# Antibody Fv variants against a Bacillota protein

The target was the large polyvalent protein associated domain-containing protein from Bacillota.

Target sequence: MLKMLIRMDEKKITEEKTYKLESVYRTLDNLFAKYGLVRMEDASGARVYRDSGNENDFAYFGIITNGLKRQTWFMDNALEWVFYESDDFLDDPNDFDEEDFLKHYREKMAMRA

Starting Fv, numbered sequentially along each chain: VH: EVQLQESGPSLVKPSQTLSLTCSVTGDKKKSLFESWIRKFPGNKLEYMGYISGDDQAKYHPSLKSRISITRDTSKNQYYLQLNSVTTEDTATYYCARRMRIYWGQGTSVTVSS VL: DIVLTQSPATLSVTPGDSVSLSCRASQSIYDVVHWYQQKSHESPRLLIKYAAYDLSGIPSRFSGSGSGTDFTLSINSVETEDFGMYFCQQSYPGPRTFGGGTKLEIK

Folding the sequences together gives this model.
Amino acid sequence: MLKMLIRMDEKKITEEKTYKLESVYRTLDNLFAKYGLVRMEDASGARVYRDSGNENDFAYFGIITNGLKRQTWFMDNALEWVFYESDDFLDDPNDFDEEDFLKHYREKMAMRA
Amino acid sequence: EVQLQESGPSLVKPSQTLSLTCSVTGDKKKSLFESWIRKFPGNKLEYMGYISGDDQAKYHPSLKSRISITRDTSKNQYYLQLNSVTTEDTATYYCARRMRIYWGQGTSVTVSS
Amino acid sequence: DIVLTQSPATLSVTPGDSVSLSCRASQSIYDVVHWYQQKSHESPRLLIKYAAYDLSGIPSRFSGSGSGTDFTLSINSVETEDFGMYFCQQSYPGPRTFGGGTKLEIK
Repeated sequence: MLKMLIRMDEKKITEEKTYKLESVYRTLDNLFAKYGLVRMEDASGARVYRDSGNENDFAYFGIITNGLKRQTWFMDNALEWVFYESDDFLDDPNDFDEEDFLKHYREKMAMRA
Repeated sequence: EVQLQESGPSLVKPSQTLSLTCSVTGDKKKSLFESWIRKFPGNKLEYMGYISGDDQAKYHPSLKSRISITRDTSKNQYYLQLNSVTTEDTATYYCARRMRIYWGQGTSVTVSS
Repeated sequence: DIVLTQSPATLSVTPGDSVSLSCRASQSIYDVVHWYQQKSHESPRLLIKYAAYDLSGIPSRFSGSGSGTDFTLSINSVETEDFGMYFCQQSYPGPRTFGGGTKLEIK
């Protein structure tokens, strides 16, 4: 199973007023829905998008990732961005490998500066 | 740690069926994607096909008429059958999980009379 | 099928050299390209995914770059354990395909 967790810095977005919080999350929801990736409920309140069992879902997460890492509205205002990979078809939290995409791509941006 | 091991004959005669087994050991559950890849003499890699969580198999178009990929989740085993082999099917055969992260050790198969 | 063309076919270097391996796609692959290393008598190992995402447990001397149709695997200061075959792979669109490989060998 594949899933991607995103949490925006909601306090920062609301206080700075550059973007509407609802529009930010609607943009994310629409982006993942475009590729058929399923939004899940998460106990933490974060946005979680899982694979749909489609053969191309790994590539779809890649397309989304390569798009989001270039977006200032996302990279400046994200709080968490984590990719989870599991061997199992079932959603077992003990079977996931975790990758902190936010830390990785922020470090890449800093190296270019 | 998940480990994959291919097993089967190392020598097969032309026109016969090549049958290989991939055995998975370690901390494992049902895999969402189990793939077969082969490496020809001269280091060319070919993605042969995979089986998904819904037991749907997809094959490279050049092999579709003579390949079968199946699994037995109760045994943690995955199977490759390649019908009507020729000397051009001589290769090292690998099973892989998550489409690319976990590869078996490979098994060398020679097709010769 | 998407054709991935890797160059050079063979790269002869001395340990400590820095090198770049090229992978060119026959059409846009949305930067969804992955790099594998295969040493002699070993299974392939994933080094880089999504063109430039560095995987945990892979030495920091390996990095990926590129976009569109042109992708590069870079190795800063080659070590003796790095000799072997390197493959790029695409997973979308169409059937998954591999490049022809680059052999990294000692000079």

All structures were predictions, and whether a mutation strengthened, weakened or maintained binding was decided by computation rather than measurement.

## CDR-L1 and the loops around the site

The first variant, VL D31→N in CDR-L1, came out far behind the starting design in the prediction. D31 had made a backbone hydrogen bond to target N66 and a salt bridge with target R70. With asparagine, the model could not place the Fv reliably, so the lost charge was only a possible explanation, and only in this sequence context.

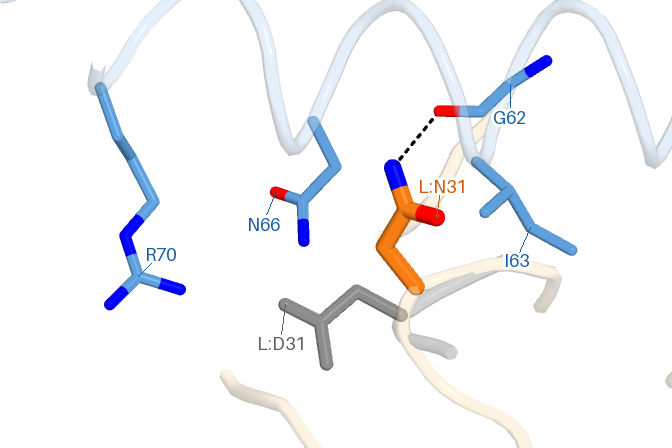
VL D31→N near target G62, I63, N66 and R70, with the old side chain gray, the new one orange and target residues blue. Here and below, any dashes link polar atoms that lie close in one sampled model; the text follows the consensus of the predictions, so the two can differ.

Pairing VH G53→Y in CDR-H2 with VL Y30→D in CDR-L1 was predicted to be beneficial, and this became the running best. The glycine had only grazed target F89, whereas tyrosine packed against it. VL D30 kept its predecessor's contact with target I63 and the backbone hydrogen bond to N66. Either the added packing or the extra negative charge could have helped, and neither mutation was tested alone.

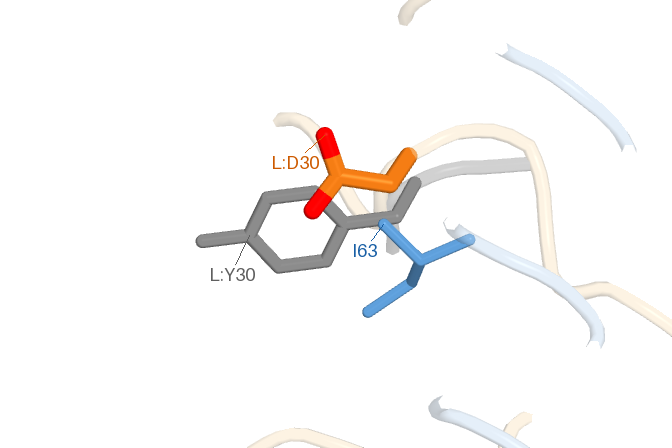
VL Y30→D beside target I63.

VH Y102→F, in CDR-H3, was predicted to be neutral and was not kept. Both rings lay against target D87, suggesting that the hydroxyl contributed little.

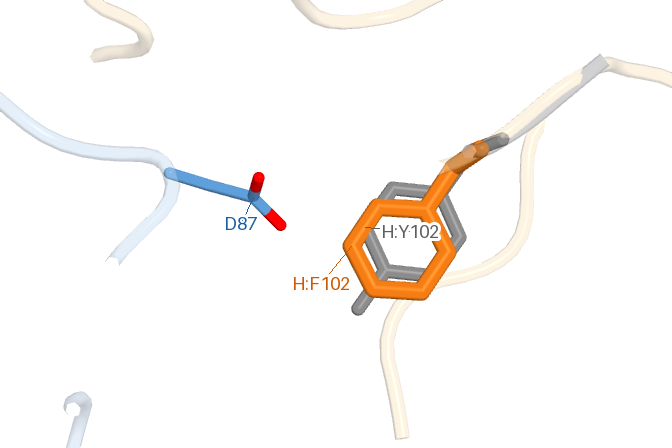
VH Y102→F beside target D87.

With VL L55→V in CDR-L2, the Fv was less likely to bind, by the model. Leucine had just brushed target E99, and valine made no consistent contact. Across the interface, VH K29 lost target D88 and D95, while VH K28 picked up D95. The β-branched valine may have shifted the binder, but the local contacts did not explain the setback.

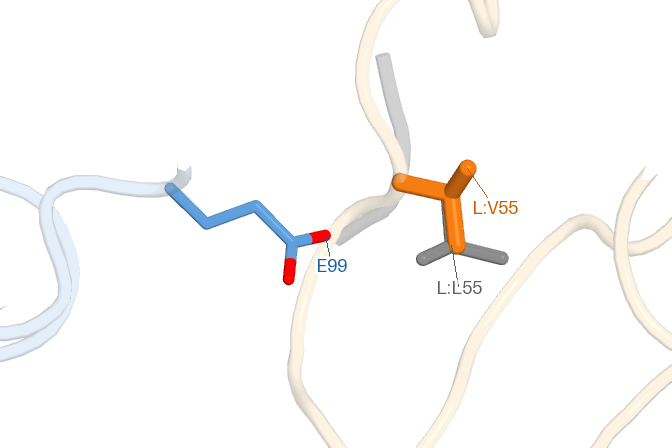
VL L55→V near target E99.

## The patch around target F58 and F101

VH Y53→F together with VL Y50→L, in CDR-L2, was predicted to be strongly deleterious. VH F53 still packed on target F89. VL Y50, however, had hydrogen-bonded to the backbone of target F58 and packed against F58, G62 and F101, and leucine retained only G62. Losing a ring and hydroxyl that fitted between the target's helices seemed the likelier cause, although the pair was not separated.

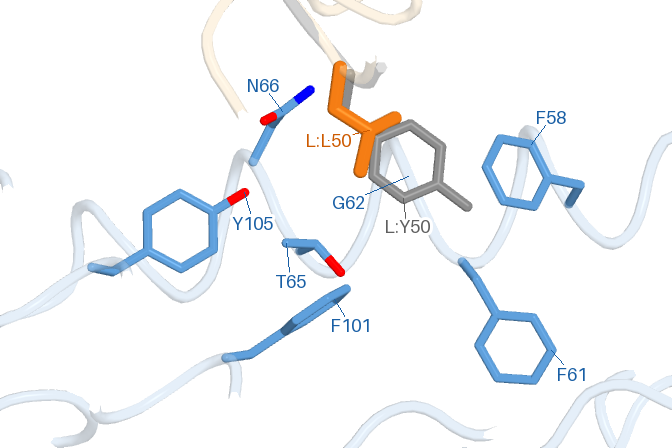
VL Y50→L among target F58, G62 and F101.

Truncation in CDR-H3, VH R100→A, came out level in the prediction and was set aside. Arginine had packed on target F58 and formed a salt bridge with E85, and alanine did neither. VH I101 now met F58 and VH Y102 hydrogen-bonded to target D97, which may have compensated.

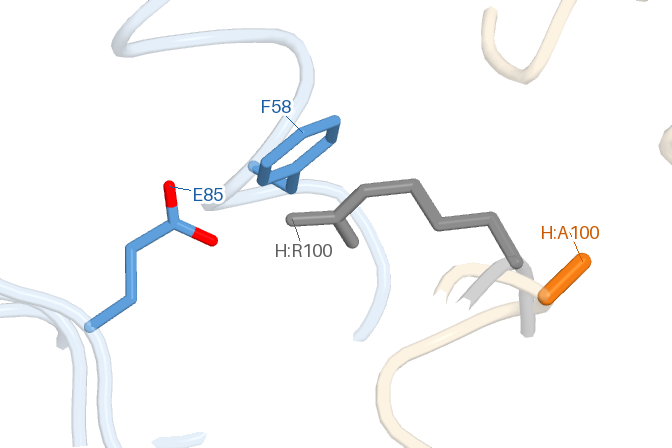
VH R100→A near target F58 and E85.

The variant carrying VH R100→Y and VL Y53→R, in CDR-L2, fell far behind in the prediction. VH Y100 still touched target F58 and replaced the salt bridge to E85 with a hydrogen bond. VL R53 gained a salt bridge with target E99 and kept F101, but gave up the tyrosine's packing on H104 and Y105. Since VH R100 had proved dispensable, suspicion fell on the lost VL ring, though a bulky VH Y100 could also have been at fault.

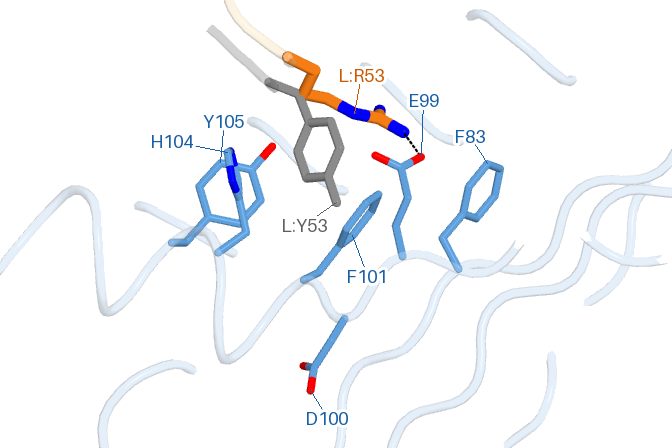
VL Y53→R facing target E99, F101, H104 and Y105.

## CDR-L2 and CDR-H2

VL A52→D, in CDR-L2, made the Fv more likely to bind, by the model, and was carried into the running best. Alanine had scarcely reached target K69, H104 and K108. Aspartate formed a salt bridge with K69, a hydrogen bond to Y105 and a backbone hydrogen bond to H104. A polar side chain here apparently let the loop engage both target helices at once.

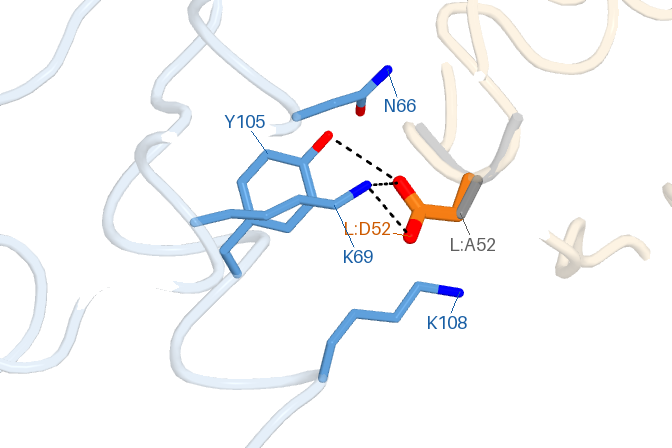
VL A52→D among target N66, K69, Y105 and K108.

Combining VL D52→Q with VL D54→S in the same loop was neutral in the prediction, so the running best stood. Glutamine hydrogen-bonded to target K69 and kept the backbone bond to H104, but lost Y105. Serine gave up the hydrogen bonds of D54 to H104 and its salt bridge with target K108. Neither charge seemed essential, at least with a polar group still reaching K69.

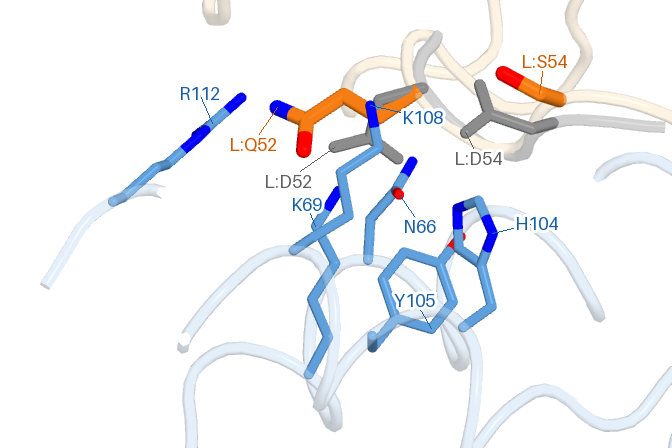
VL D52→Q and D54→S near target K69, H104, Y105 and K108.

VH Y53→L likewise neither gained nor lost ground in the prediction, and tyrosine stayed. Leucine packed on target F89 as the ring had, although the nearby backbone hydrogen bond from VH L32 to target D87 disappeared. Hydrophobic bulk seemed sufficient here, which pointed further to VL Y50→L as the trouble in the earlier pair.

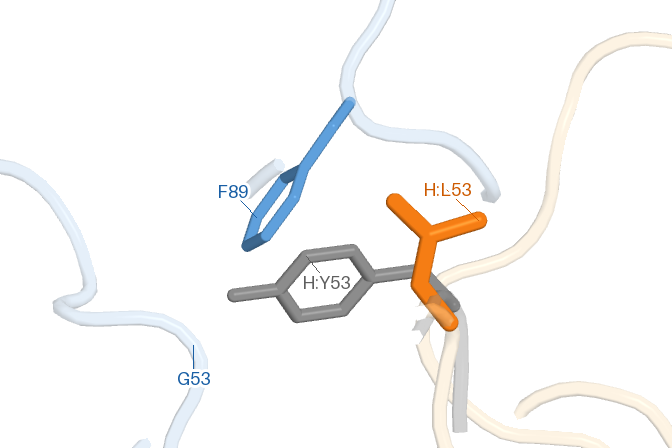
VH Y53→L with target G53 and F89.

## The VL loops along the target helices

VL D31→N, now made on the current running best, came out ahead in the prediction and was kept. Asparagine gave up the salt bridge with target R70 and the backbone bond to N66. It instead hydrogen-bonded to the backbone of target G62 and packed on G62 and N66, plausibly because an amide can donate to a carbonyl where a carboxylate cannot. VL D30 now bonded to N66 through its side chain, and VL G64 gained a backbone hydrogen bond to target K108.

The same mutation had been very costly in the starting design. Since then VH Y53, VL D30 and VL D52 had arrived. The new aspartates may have made the charge at VL 31 redundant, but no variant isolated that effect.

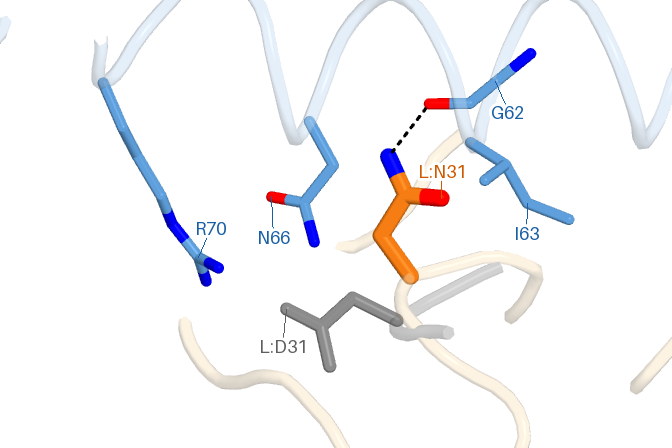
VL D31→N against target G62, I63, N66 and R70.

VL D52→E with VL S91→A, in CDR-L3, left the Fv much less likely to bind, by the model. Glutamate kept the salt bridge with target K69 and the backbone bond to H104, but lost the hydrogen bond to Y105. VL 91 hardly touched the target with either residue. Elsewhere, VL N31 lost its packing on target G62 and VL G64 its bond to K108. Length alone was a poor explanation, since the equally long glutamine had been tolerated at VL 52. The serine may have had a structural role, but the cause remained unresolved.

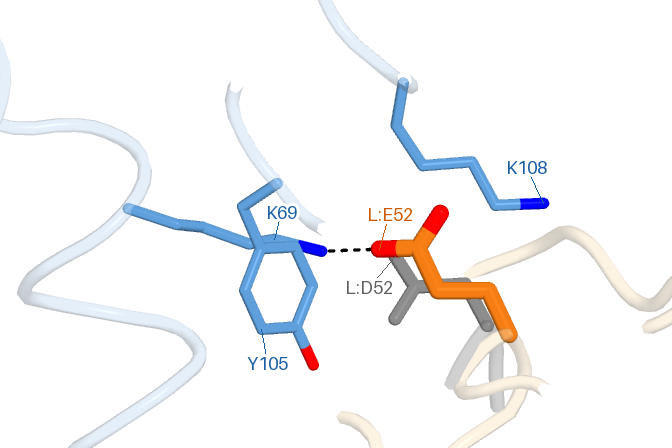
VL D52→E near target K69, Y105 and K108.

## CDR-H1, CDR-L1 and CDR-H3

In CDR-H1, VH K29→R was predicted to be neutral and was not adopted. Lysine had formed salt bridges with target D88 and D92, and arginine paired with D88 and D95. This acidic loop seemed to accommodate either cation.

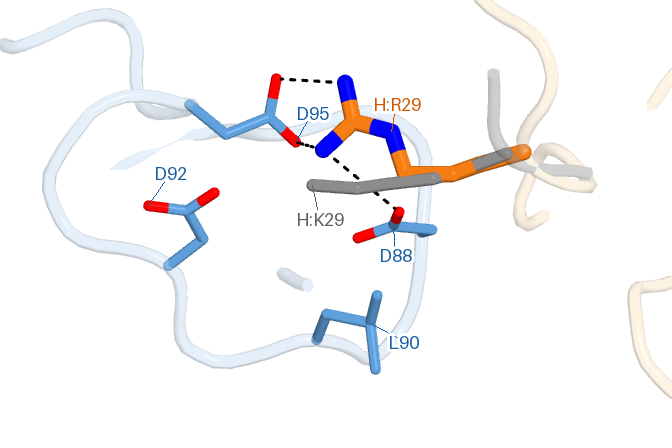
VH K29→R among target D88, D92 and D95.

The prediction for VL N31→Y was strongly deleterious. Tyrosine held no stable target contact, so the hydrogen bond to the target G62 backbone and the packing on G62 and N66 were gone. The framework also lost its bonds from VL G64 to target K108 and from VL S67 to target N66. The ring was probably too large for a position so close to the helix.

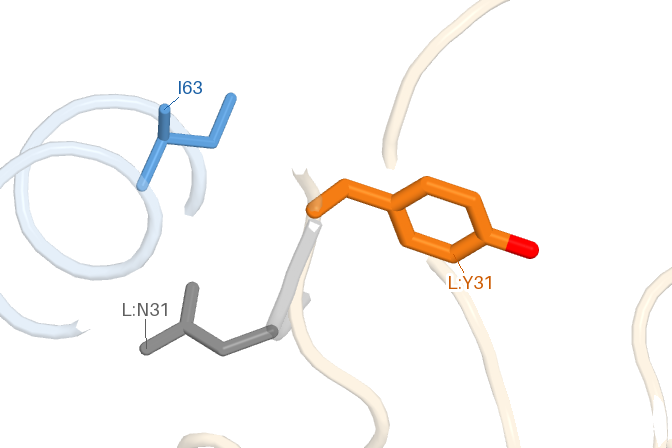
VL N31→Y near target I63, with the old binder superimposed on the new pose.

VH M99→Q, in CDR-H3, finished even with the running best in the prediction and was not retained. Methionine had only skimmed target F58, and glutamine packed on target L2 instead. Neither contact appeared to matter much.

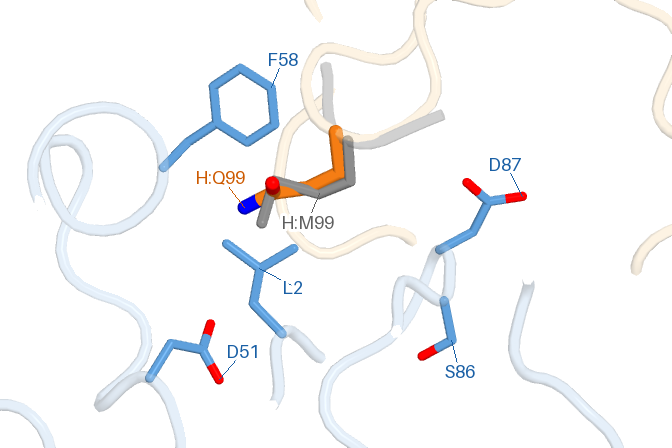
VH M99→Q near target L2, F58 and D87.

## The overall interface

The best design carried VH G53→Y and VL Y30→D, D31→N and A52→D. It came out far ahead of the start in the prediction, with a confidently modelled interface.

Final sequence: VH: EVQLQESGPSLVKPSQTLSLTCSVTGDKKKSLFESWIRKFPGNKLEYMGYISYDDQAKYHPSLKSRISITRDTSKNQYYLQLNSVTTEDTATYYCARRMRIYWGQGTSVTVSS VL: DIVLTQSPATLSVTPGDSVSLSCRASQSIDNVVHWYQQKSHESPRLLIKYADYDLSGIPSRFSGSGSGTDFTLSINSVETEDFGMYFCQQSYPGPRTFGGGTKLEIK

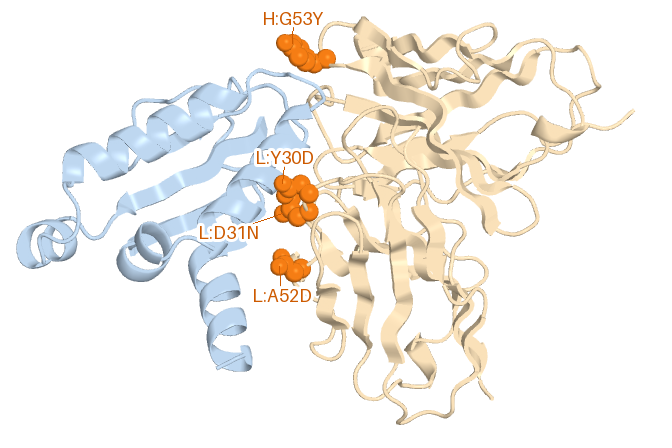
The final complex, with the target pale blue, the binder pale orange and side chains that differ from the start as orange spheres.

The predictions favored aromatic VL side chains against the target's helices: Y50 on target F58, G62 and F101, and Y53 on F101, H104 and Y105. VL Y92 covered target N56, A59, Y60 and I63, though it was never varied. Beside these rings, compact polar residues did best, with VL D52 reaching target K69 and Y105, and VL N31 meeting the target G62 backbone once the other retained mutations were present. On the VH side, the model accepted tyrosine or leucine at 53 against target F89, and lysine or arginine at 29 against the acidic loop around target D88. VH 99, 100 and 102 tolerated the single mutations tried.

The predictions argued against a bulky ring at VL 31 and valine at VL 55. On evidence from paired mutations, they also disfavored removing the ring at VL 50 or 53, and combining VL E52 with A91. Salt bridges alone were a poor guide to predicted binding, since several were lost without cost and one was gained in a variant that fared far worse.